# A nanobody against the strand and helix of an archaeal SUMO-like protein

This site asks a binder to satisfy three kinds of chemistry at once: the backbone hydrogen bonds of an exposed strand, a hydrophobic groove between that strand and a helix, and the charged side chains around them. The target is an archaeal Rad60/SUMO-like domain-containing protein.

Target sequence: MMIQVEDSRTGKLIKLDVKEHHKIERIVDIILKHMGLLQENRSYTLVLDGKELNPQLTIEDCIHKMGLKENDKLTLWARVVGGAW

Starting nanobody: EVQLVESGGGLVQAGGSLRLSCAASGFSIRPFDMDWYRQAPGKQRVVVASIDPGGIKLYSNSVKGRFTISRDNAKNTVYLQMNSLKPEDTAVYYCAADREDKARGTTTEYWGQGTQVTVSS

Here is the predicted structure of the unmutated complex.
Amino acid sequence: MMIQVEDSRTGKLIKLDVKEHHKIERIVDIILKHMGLLQENRSYTLVLDGKELNPQLTIEDCIHKMGLKENDKLTLWARVVGGAW
Amino acid sequence: EVQLVESGGGLVQAGGSLRLSCAASGFSIRPFDMDWYRQAPGKQRVVVASIDPGGIKLYSNSVKGRFTISRDNAKNTVYLQMNSLKPEDTAVYYCAADREDKARGTTTEYWGQGTQVTVSS
Repeated sequence: MMIQVEDSRTGKLIKLDVKEHHKIERIVDIILKHMGLLQENRSYTLVLDGKELNPQLTIEDCIHKMGLKENDKLTLWARVVGGAW
Repeated sequence: EVQLVESGGGLVQAGGSLRLSCAASGFSIRPFDMDWYRQAPGKQRVVVASIDPGGIKLYSNSVKGRFTISRDNAKNTVYLQMNSLKPEDTAVYYCAADREDKARGTTTEYWGQGTQVTVSS
């Protein structure tokens, strides 16, 4: 299935073709490699309609539990390592 | 000896098509993320398409809808089908293999020598 991901920092869009058994954490890793962000000491998350996708979920889980559908647009967000500091 | 060898580059008119091939030897591509990068003169090398062992495909927005990455693990080969080519696609195209279970943020483990694609207006 096709999904779109927008980098929240730059507004750049990429397109991914993903399968139901793929985990969100792996999809994030591929996105970060494409954007040159793998060497940064930050964690990233995908957001669908204001809801963060659990990295341990599969695409199939997100379809059934989160309402993910063909051509949905997700947003990539950086999380601050260490939280409140 | 580990090698990635690109082929299929050349000169093509705008609007034309090319299919790049990347044949691996000395290792199996099966466990690797496989990528196509390009480098235009005077610019940084950037990824244009990637495919993981499970078949996740990623495209940069600049080539979305025009390029298709695929892999054939049995032939140990990765392909890039390039359609609706533009002069801006002129670059050296590199095949690359990444191992994700190395330290995160590590560089590509294997690189090809590259193949020139030139798109004339």

All structures and binding outcomes here come from computation, not measurement. Numbering is sequential along each chain rather than by an antibody scheme. Mutations are always in the nanobody, and each variant is built on the best design so far, called the template.

Initially, binder Lys57 and Tyr59 in CDR2 pair backbones with target Asp17 and Lys15, while acidic binder residues face target Arg26 and Lys33 on the helix.

## CDR2 along the groove

With Ser50→Thr + Leu58→Val + Ala103→Arg, predicted association with the target improves. Thr50 touches target Ile30 and hydrogen-bonds to His34, where serine has no lasting partner. Val58 keeps leucine's contacts with target Ile14, Leu16 and His34 and adds Ile30. Position 103 stays off the interface, so the two β-branched residues are the plausible contributors, though neither is tested alone. This variant becomes the template.

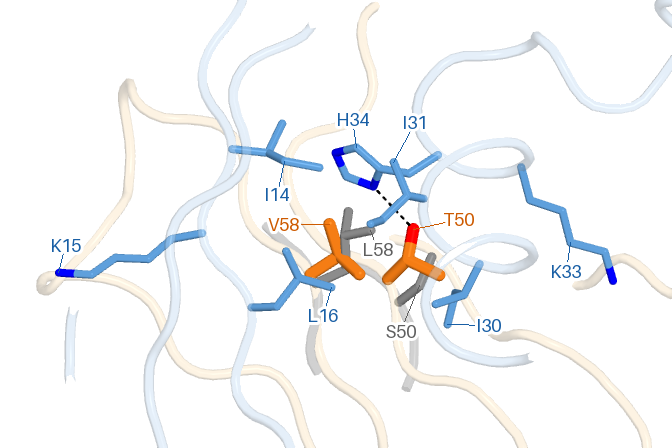
Leu58→Val and Ser50→Thr near target Ile14, Leu16, Ile30 and His34, with old side chains gray, new ones orange and target residues blue. Throughout, dashed lines are the polar contacts of just the one model drawn; the text counts only contacts that most of the models share.

Gly54→Arg + Lys57→Glu + Val58→Trp is predicted to strongly disfavor complex formation. In the template, these positions meet target His22, Asp17 and the groove, respectively. The variant cannot be placed reliably, so explanations are tentative: tryptophan may overfill the groove, and glutamate may repel target Asp17.

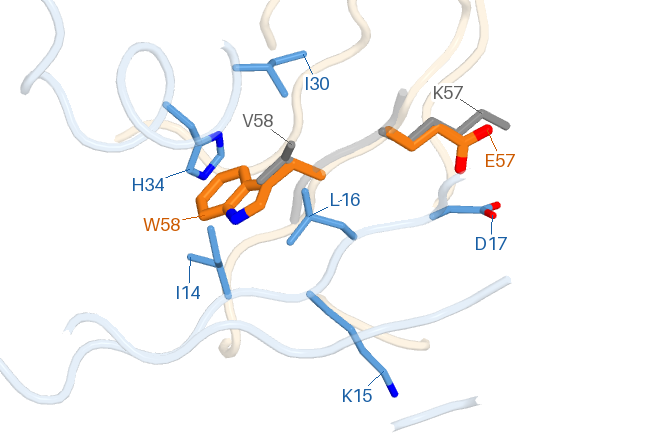
Val58→Trp and Lys57→Glu laid onto the template's pose, beside target Ile14, Leu16, Asp17 and His34.

## The loops facing the basic rim

The predicted affinity conferred by Asp98→Thr + Glu100→Leu + Gly105→Met roughly equals that of the template, which is retained. Thr98 gives up a salt bridge to target Lys33, Leu100 only grazes target Leu38, and Met105 finds no partner. That CDR3 bridge appears dispensable here.

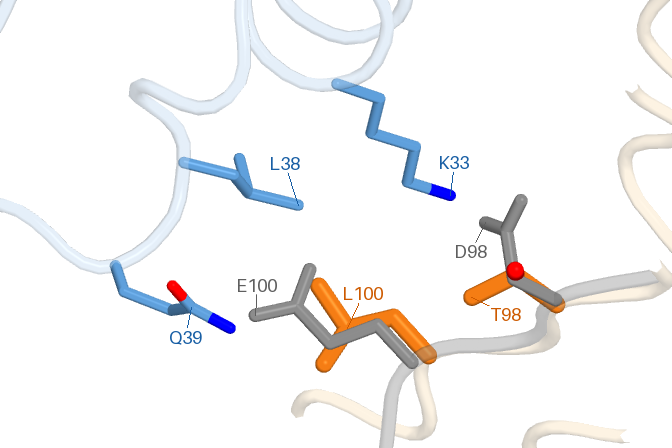
Glu100→Leu and Asp98→Thr near target Lys33, Leu38 and Gln39.

With Asp52→Glu + Glu100→Tyr + Gly105→Asn, modelled association deteriorates. Glu52 still forms a salt bridge with target Arg26 but no longer nestles against it, Tyr100 gains target Leu38, and Asn105 is unengaged. The shorter acid may fit better, although the three effects cannot be separated.

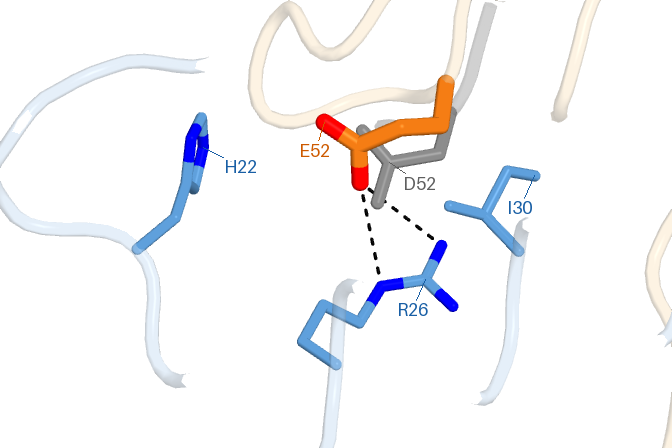
Asp52→Glu beside target His22, Arg26 and Ile30.

Gly55→Asp is predicted to favor complex formation. Glycine only skims target Asp17 and His22, whereas aspartate forms a salt bridge with target Lys19. That added charge pairing probably explains the gain, even as binder Asp98 loses its bridge to target Lys33. The mutation joins the template.

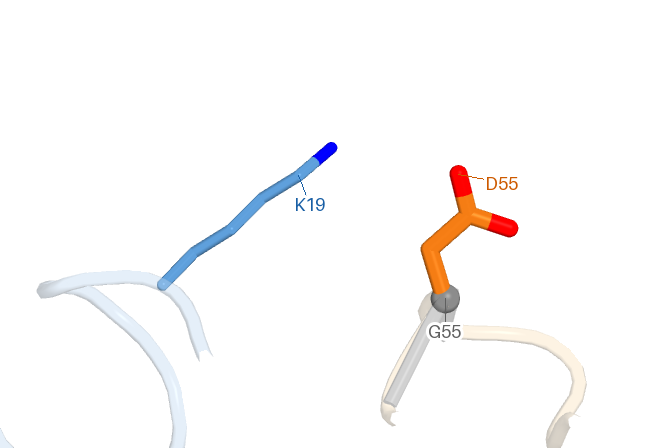
Gly55→Asp beside target Lys19.

## The hydrophobic center

The computed affinity conferred by Val58→Ile + Thr106→Val about matches that of the template, so neither mutation is kept. Ile58 additionally reaches target Ile31, and Val106 lies against target Lys33 and Leu38 as threonine does. The groove seems to accept one more carbon without rewarding it.

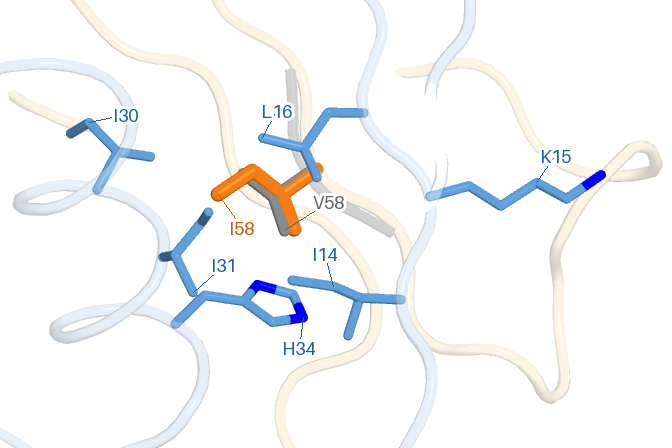
Val58→Ile among target Ile14, Leu16, Ile30, Ile31 and His34.

With Ile56→Met, predicted association weakens. Methionine retains target His22, Ile27 and Ile30 but trades Arg26 for Val18, while binder Asp33 loses its hold on target Ile30 and Lys33. Despite new contacts elsewhere, the stiffer, branched isoleucine apparently seats the loop better.

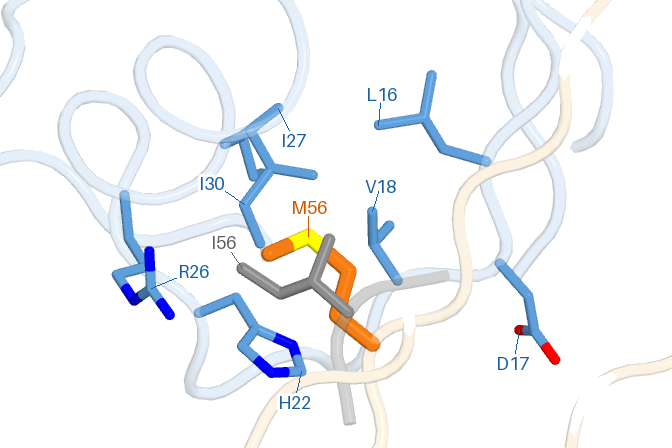
Ile56→Met among target Val18, His22, Arg26, Ile27 and Ile30.

## The aspartates and their neighbors

Thr50→Leu + Asp52→Asn + Asp55→Ser is expected to disfavor complex formation by a wide margin. Leu50 touches more of the helix but cannot hydrogen-bond to target His34. Neutralizing positions 52 and 55 removes their salt bridges to target Arg26 and Lys19, and binder Asp33 also releases that arginine. Added nonpolar contact seems a poor substitute for these polar pairings.

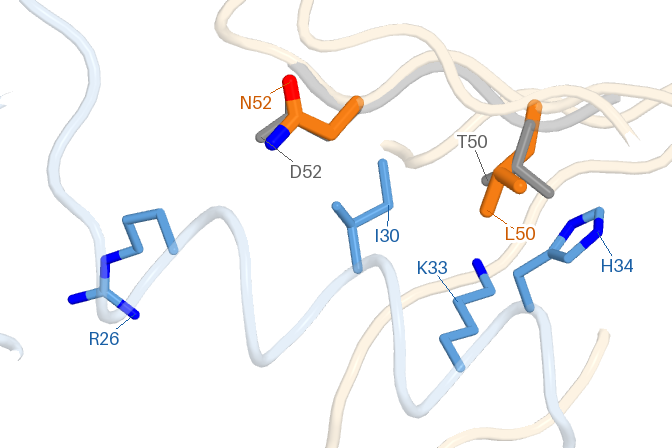
Thr50→Leu and Asp52→Asn near target Arg26, Ile30, Lys33 and His34.

The predicted affinity conferred by Asp33→Gly + Asp55→Phe trails that of the template. Binder Asp33 bridges target Arg26 and Lys33, and glycine reaches neither. Phe55 forfeits the bridge to target Lys19 without finding a snug seat for its ring. Either loss could account for the decline.

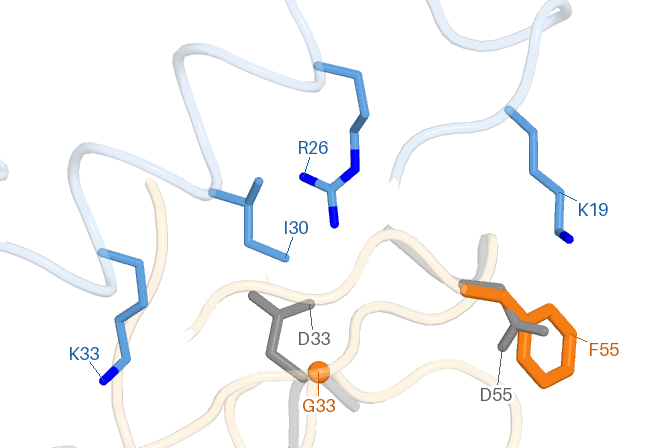
Asp33→Gly and Asp55→Phe near target Lys19, Arg26, Ile30 and Lys33.

With Asp52→Thr + Lys57→Arg + Glu100→Gly, modelled association deteriorates sharply. Arg57 preserves the backbone bond to target Asp17. However, binder Asp52 and Glu100 both pair with target Arg26 in the current template, and losing the two together is the likeliest cause.

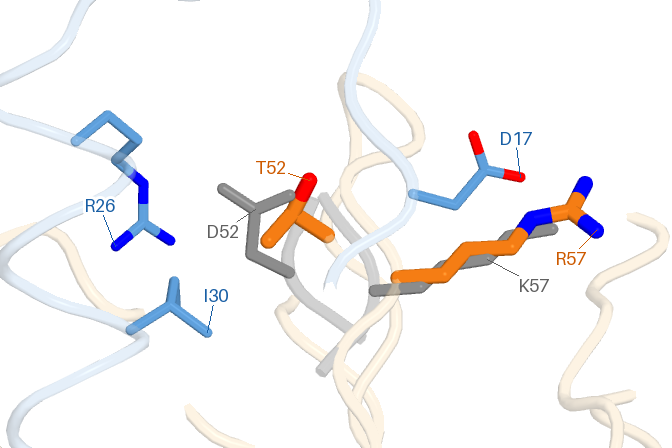
Lys57→Arg and Asp52→Thr near target Asp17, Arg26 and Ile30.

Asp55→Pro + Asp98→Leu is predicted to disfavor complex formation. The bridge to target Lys19 disappears, as does the backbone hydrogen bond from binder Gly54 to target His22, perhaps because proline reshapes the turn. Position 98 only brushes target Lys33 before and after.

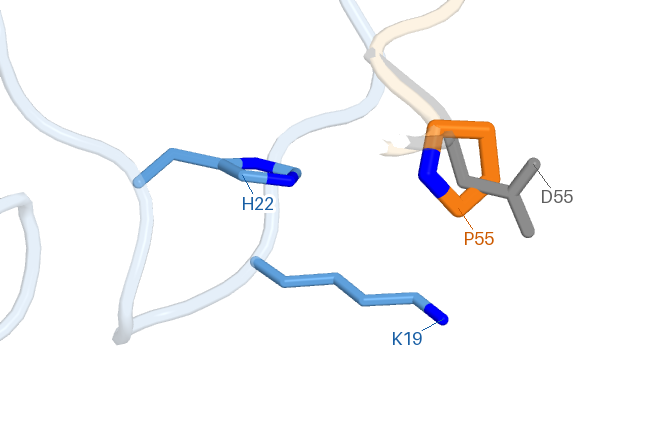
Asp55→Pro beside target Lys19 and His22.

The computed affinity conferred by Thr50→Ser + Ile56→Leu + Val58→Phe falls below that of the template. Leu56 keeps isoleucine's partners, and Ser50 still bonds to target His34 but leaves Ile30. Phe58 loses target Leu16 and Ile30, suggesting that a ring cannot settle as deeply into the groove as valine.

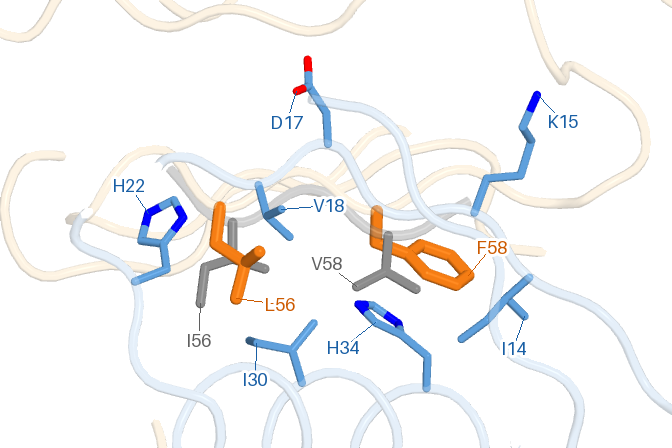
Ile56→Leu and Val58→Phe near target Ile14, His22, Ile30 and His34.

## CDR1 and the helix face

With Arg30→Ser + Pro31→Gly, predicted association improves. Neither position engages the target before or after, so direct contacts do not explain the result. Elsewhere, binder Thr50 settles against target His34, and the backbone of binder Gly105 bonds to target Gln39. A more flexible CDR1, or less positive charge near a basic surface, may help. Both mutations enter the template.

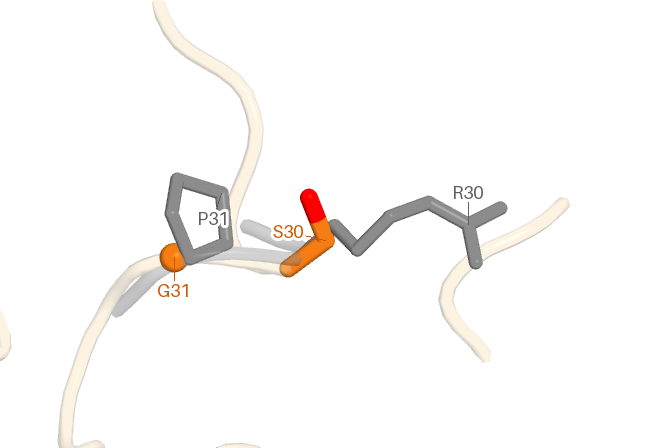
Arg30→Ser and Pro31→Gly, with no target residue close enough to draw.

Asp33→Arg + Asp35→Gly + Tyr59→Leu is expected to heavily disfavor complex formation, and no trustworthy arrangement of the complex emerges. In the template, the two aspartates pair with target Arg26 and Lys33, while Tyr59 bonds to the target strand. Removing both acids and adding a cation plausibly turns attraction into repulsion.

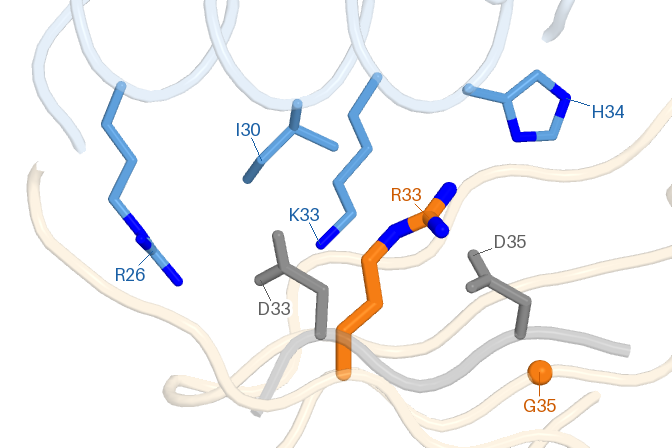
Asp33→Arg and Asp35→Gly with target Arg26, Ile30, Lys33 and His34.

The predicted affinity conferred by Thr50→Ser + Asp55→Tyr + Asp98→Leu lags far behind that of the template. Ser50 retains only its hydrogen bond to target His34, Leu98 drops the salt bridge this template makes to target Lys33, and other CDR3 links to target Arg26 and Gln39 lapse. Binder Asp55 is only loosely engaged in this template, as is its replacement, so the penalty probably reflects several losses together.

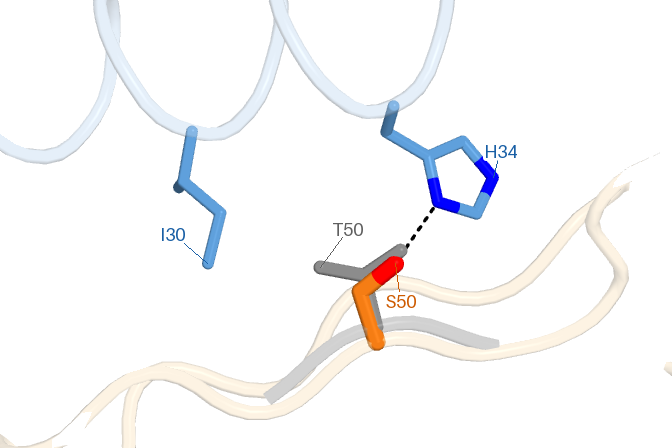
Thr50→Ser beside target Ile30 and His34.

With Asp33→Pro, modelled association worsens. Proline still rests against target Ile30 and Lys33 but cannot form the salt bridge to Arg26. Binder Glu100 loses that arginine too, and Gly105 releases target Gln39. This single mutation suggests that position 33 needs charge as well as shape.

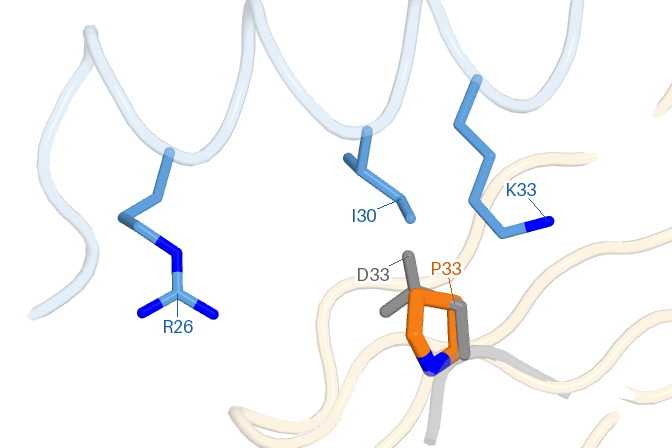
Asp33→Pro beside target Arg26, Ile30 and Lys33.

## The strand edge and the CDR3 flank

Asp35→Asn + Tyr59→Trp + Gly105→Leu is predicted to greatly disfavor complex formation. Trp59 keeps the backbone bond to target Lys15 and spreads across that residue, Met2, Leu16 and Asp17. The added surface apparently cannot repay the lost salt bridge from position 35 to target Lys33 and the lost hydrogen bond from position 105 to target Gln39.

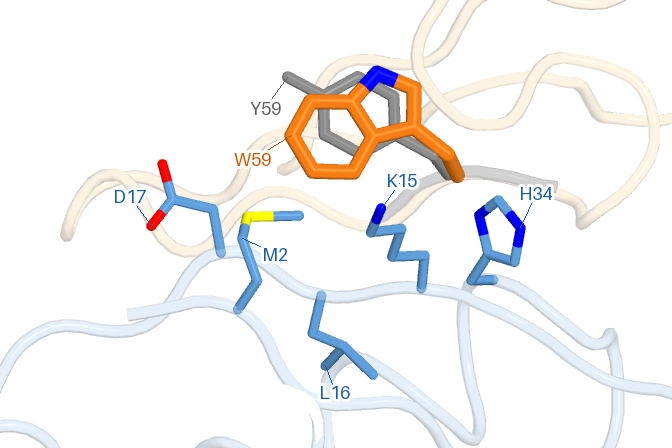
Tyr59→Trp near target Met2, Lys15, Leu16 and Asp17.

The computed affinity conferred by Asp55→Glu + Lys57→Gly + Gly105→Tyr trails that of the template. Glu55 remains peripheral, Gly57 keeps the backbone bond to target Asp17 without lysine's further contact there, and Tyr105 loses target Gln39. New contacts from binder Arg103 to target Lys33 and Leu38 do not seem to compensate.

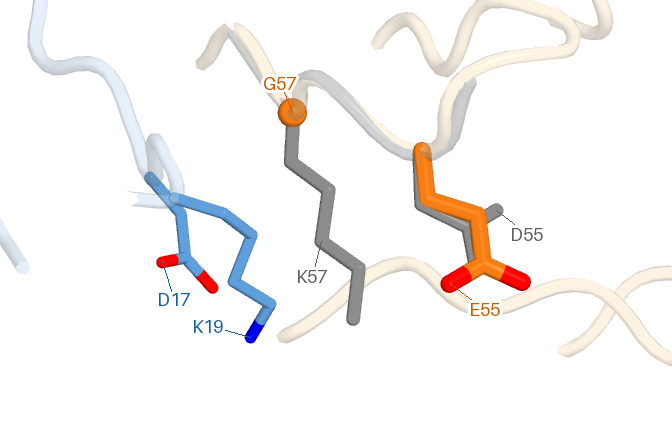
Lys57→Gly and Asp55→Glu near target Asp17 and Lys19.

## The whole interface

The best design carries Arg30→Ser + Pro31→Gly + Ser50→Thr + Gly55→Asp + Leu58→Val + Ala103→Arg. Its predicted binding is far better than that of the starting nanobody, and its interface is modelled with confidence.

Final sequence: EVQLVESGGGLVQAGGSLRLSCAASGFSISGFDMDWYRQAPGKQRVVVATIDPGDIKVYSNSVKGRFTISRDNAKNTVYLQMNSLKPEDTAVYYCAADREDKRRGTTTEYWGQGTQVTVSS

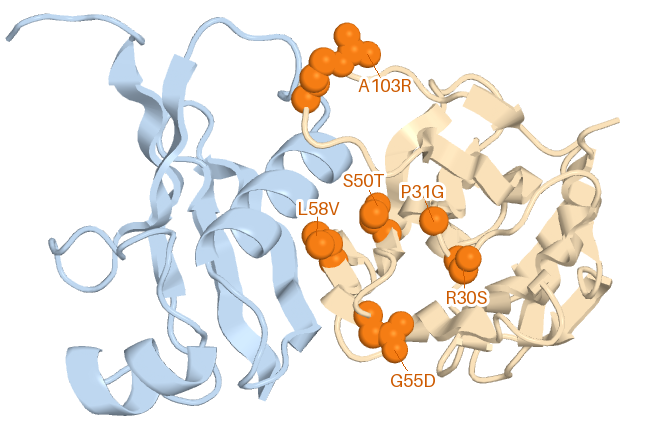
The final complex, with the target pale blue, the binder pale orange and side chains that differ from the start as orange spheres.

The predictions favor a CDR2 that pairs with the target strand through the backbone of positions 57 and 59 and fills the groove with compact, β-branched side chains: threonine at 50, isoleucine at 56, and valine or isoleucine at 58.

Around this core, they favor aspartates at binder positions 33, 35 and 52, facing target Arg26 and Lys33. Aspartate at 55 helps too, although its bridge to target Lys19 does not persist in the final model. The CDR3 acids at 98 and 100 matter less consistently. Serine and glycine at binder positions 30 and 31 help as a pair, apparently indirectly, and glycine at 105 accommodates a backbone bond to target Gln39.

The changes to avoid, mostly judged from combined mutations, are aromatic rings at 58, methionine at 56, proline at 33 or 55, and neutralizing or reversing the CDR1 and CDR2 aspartates.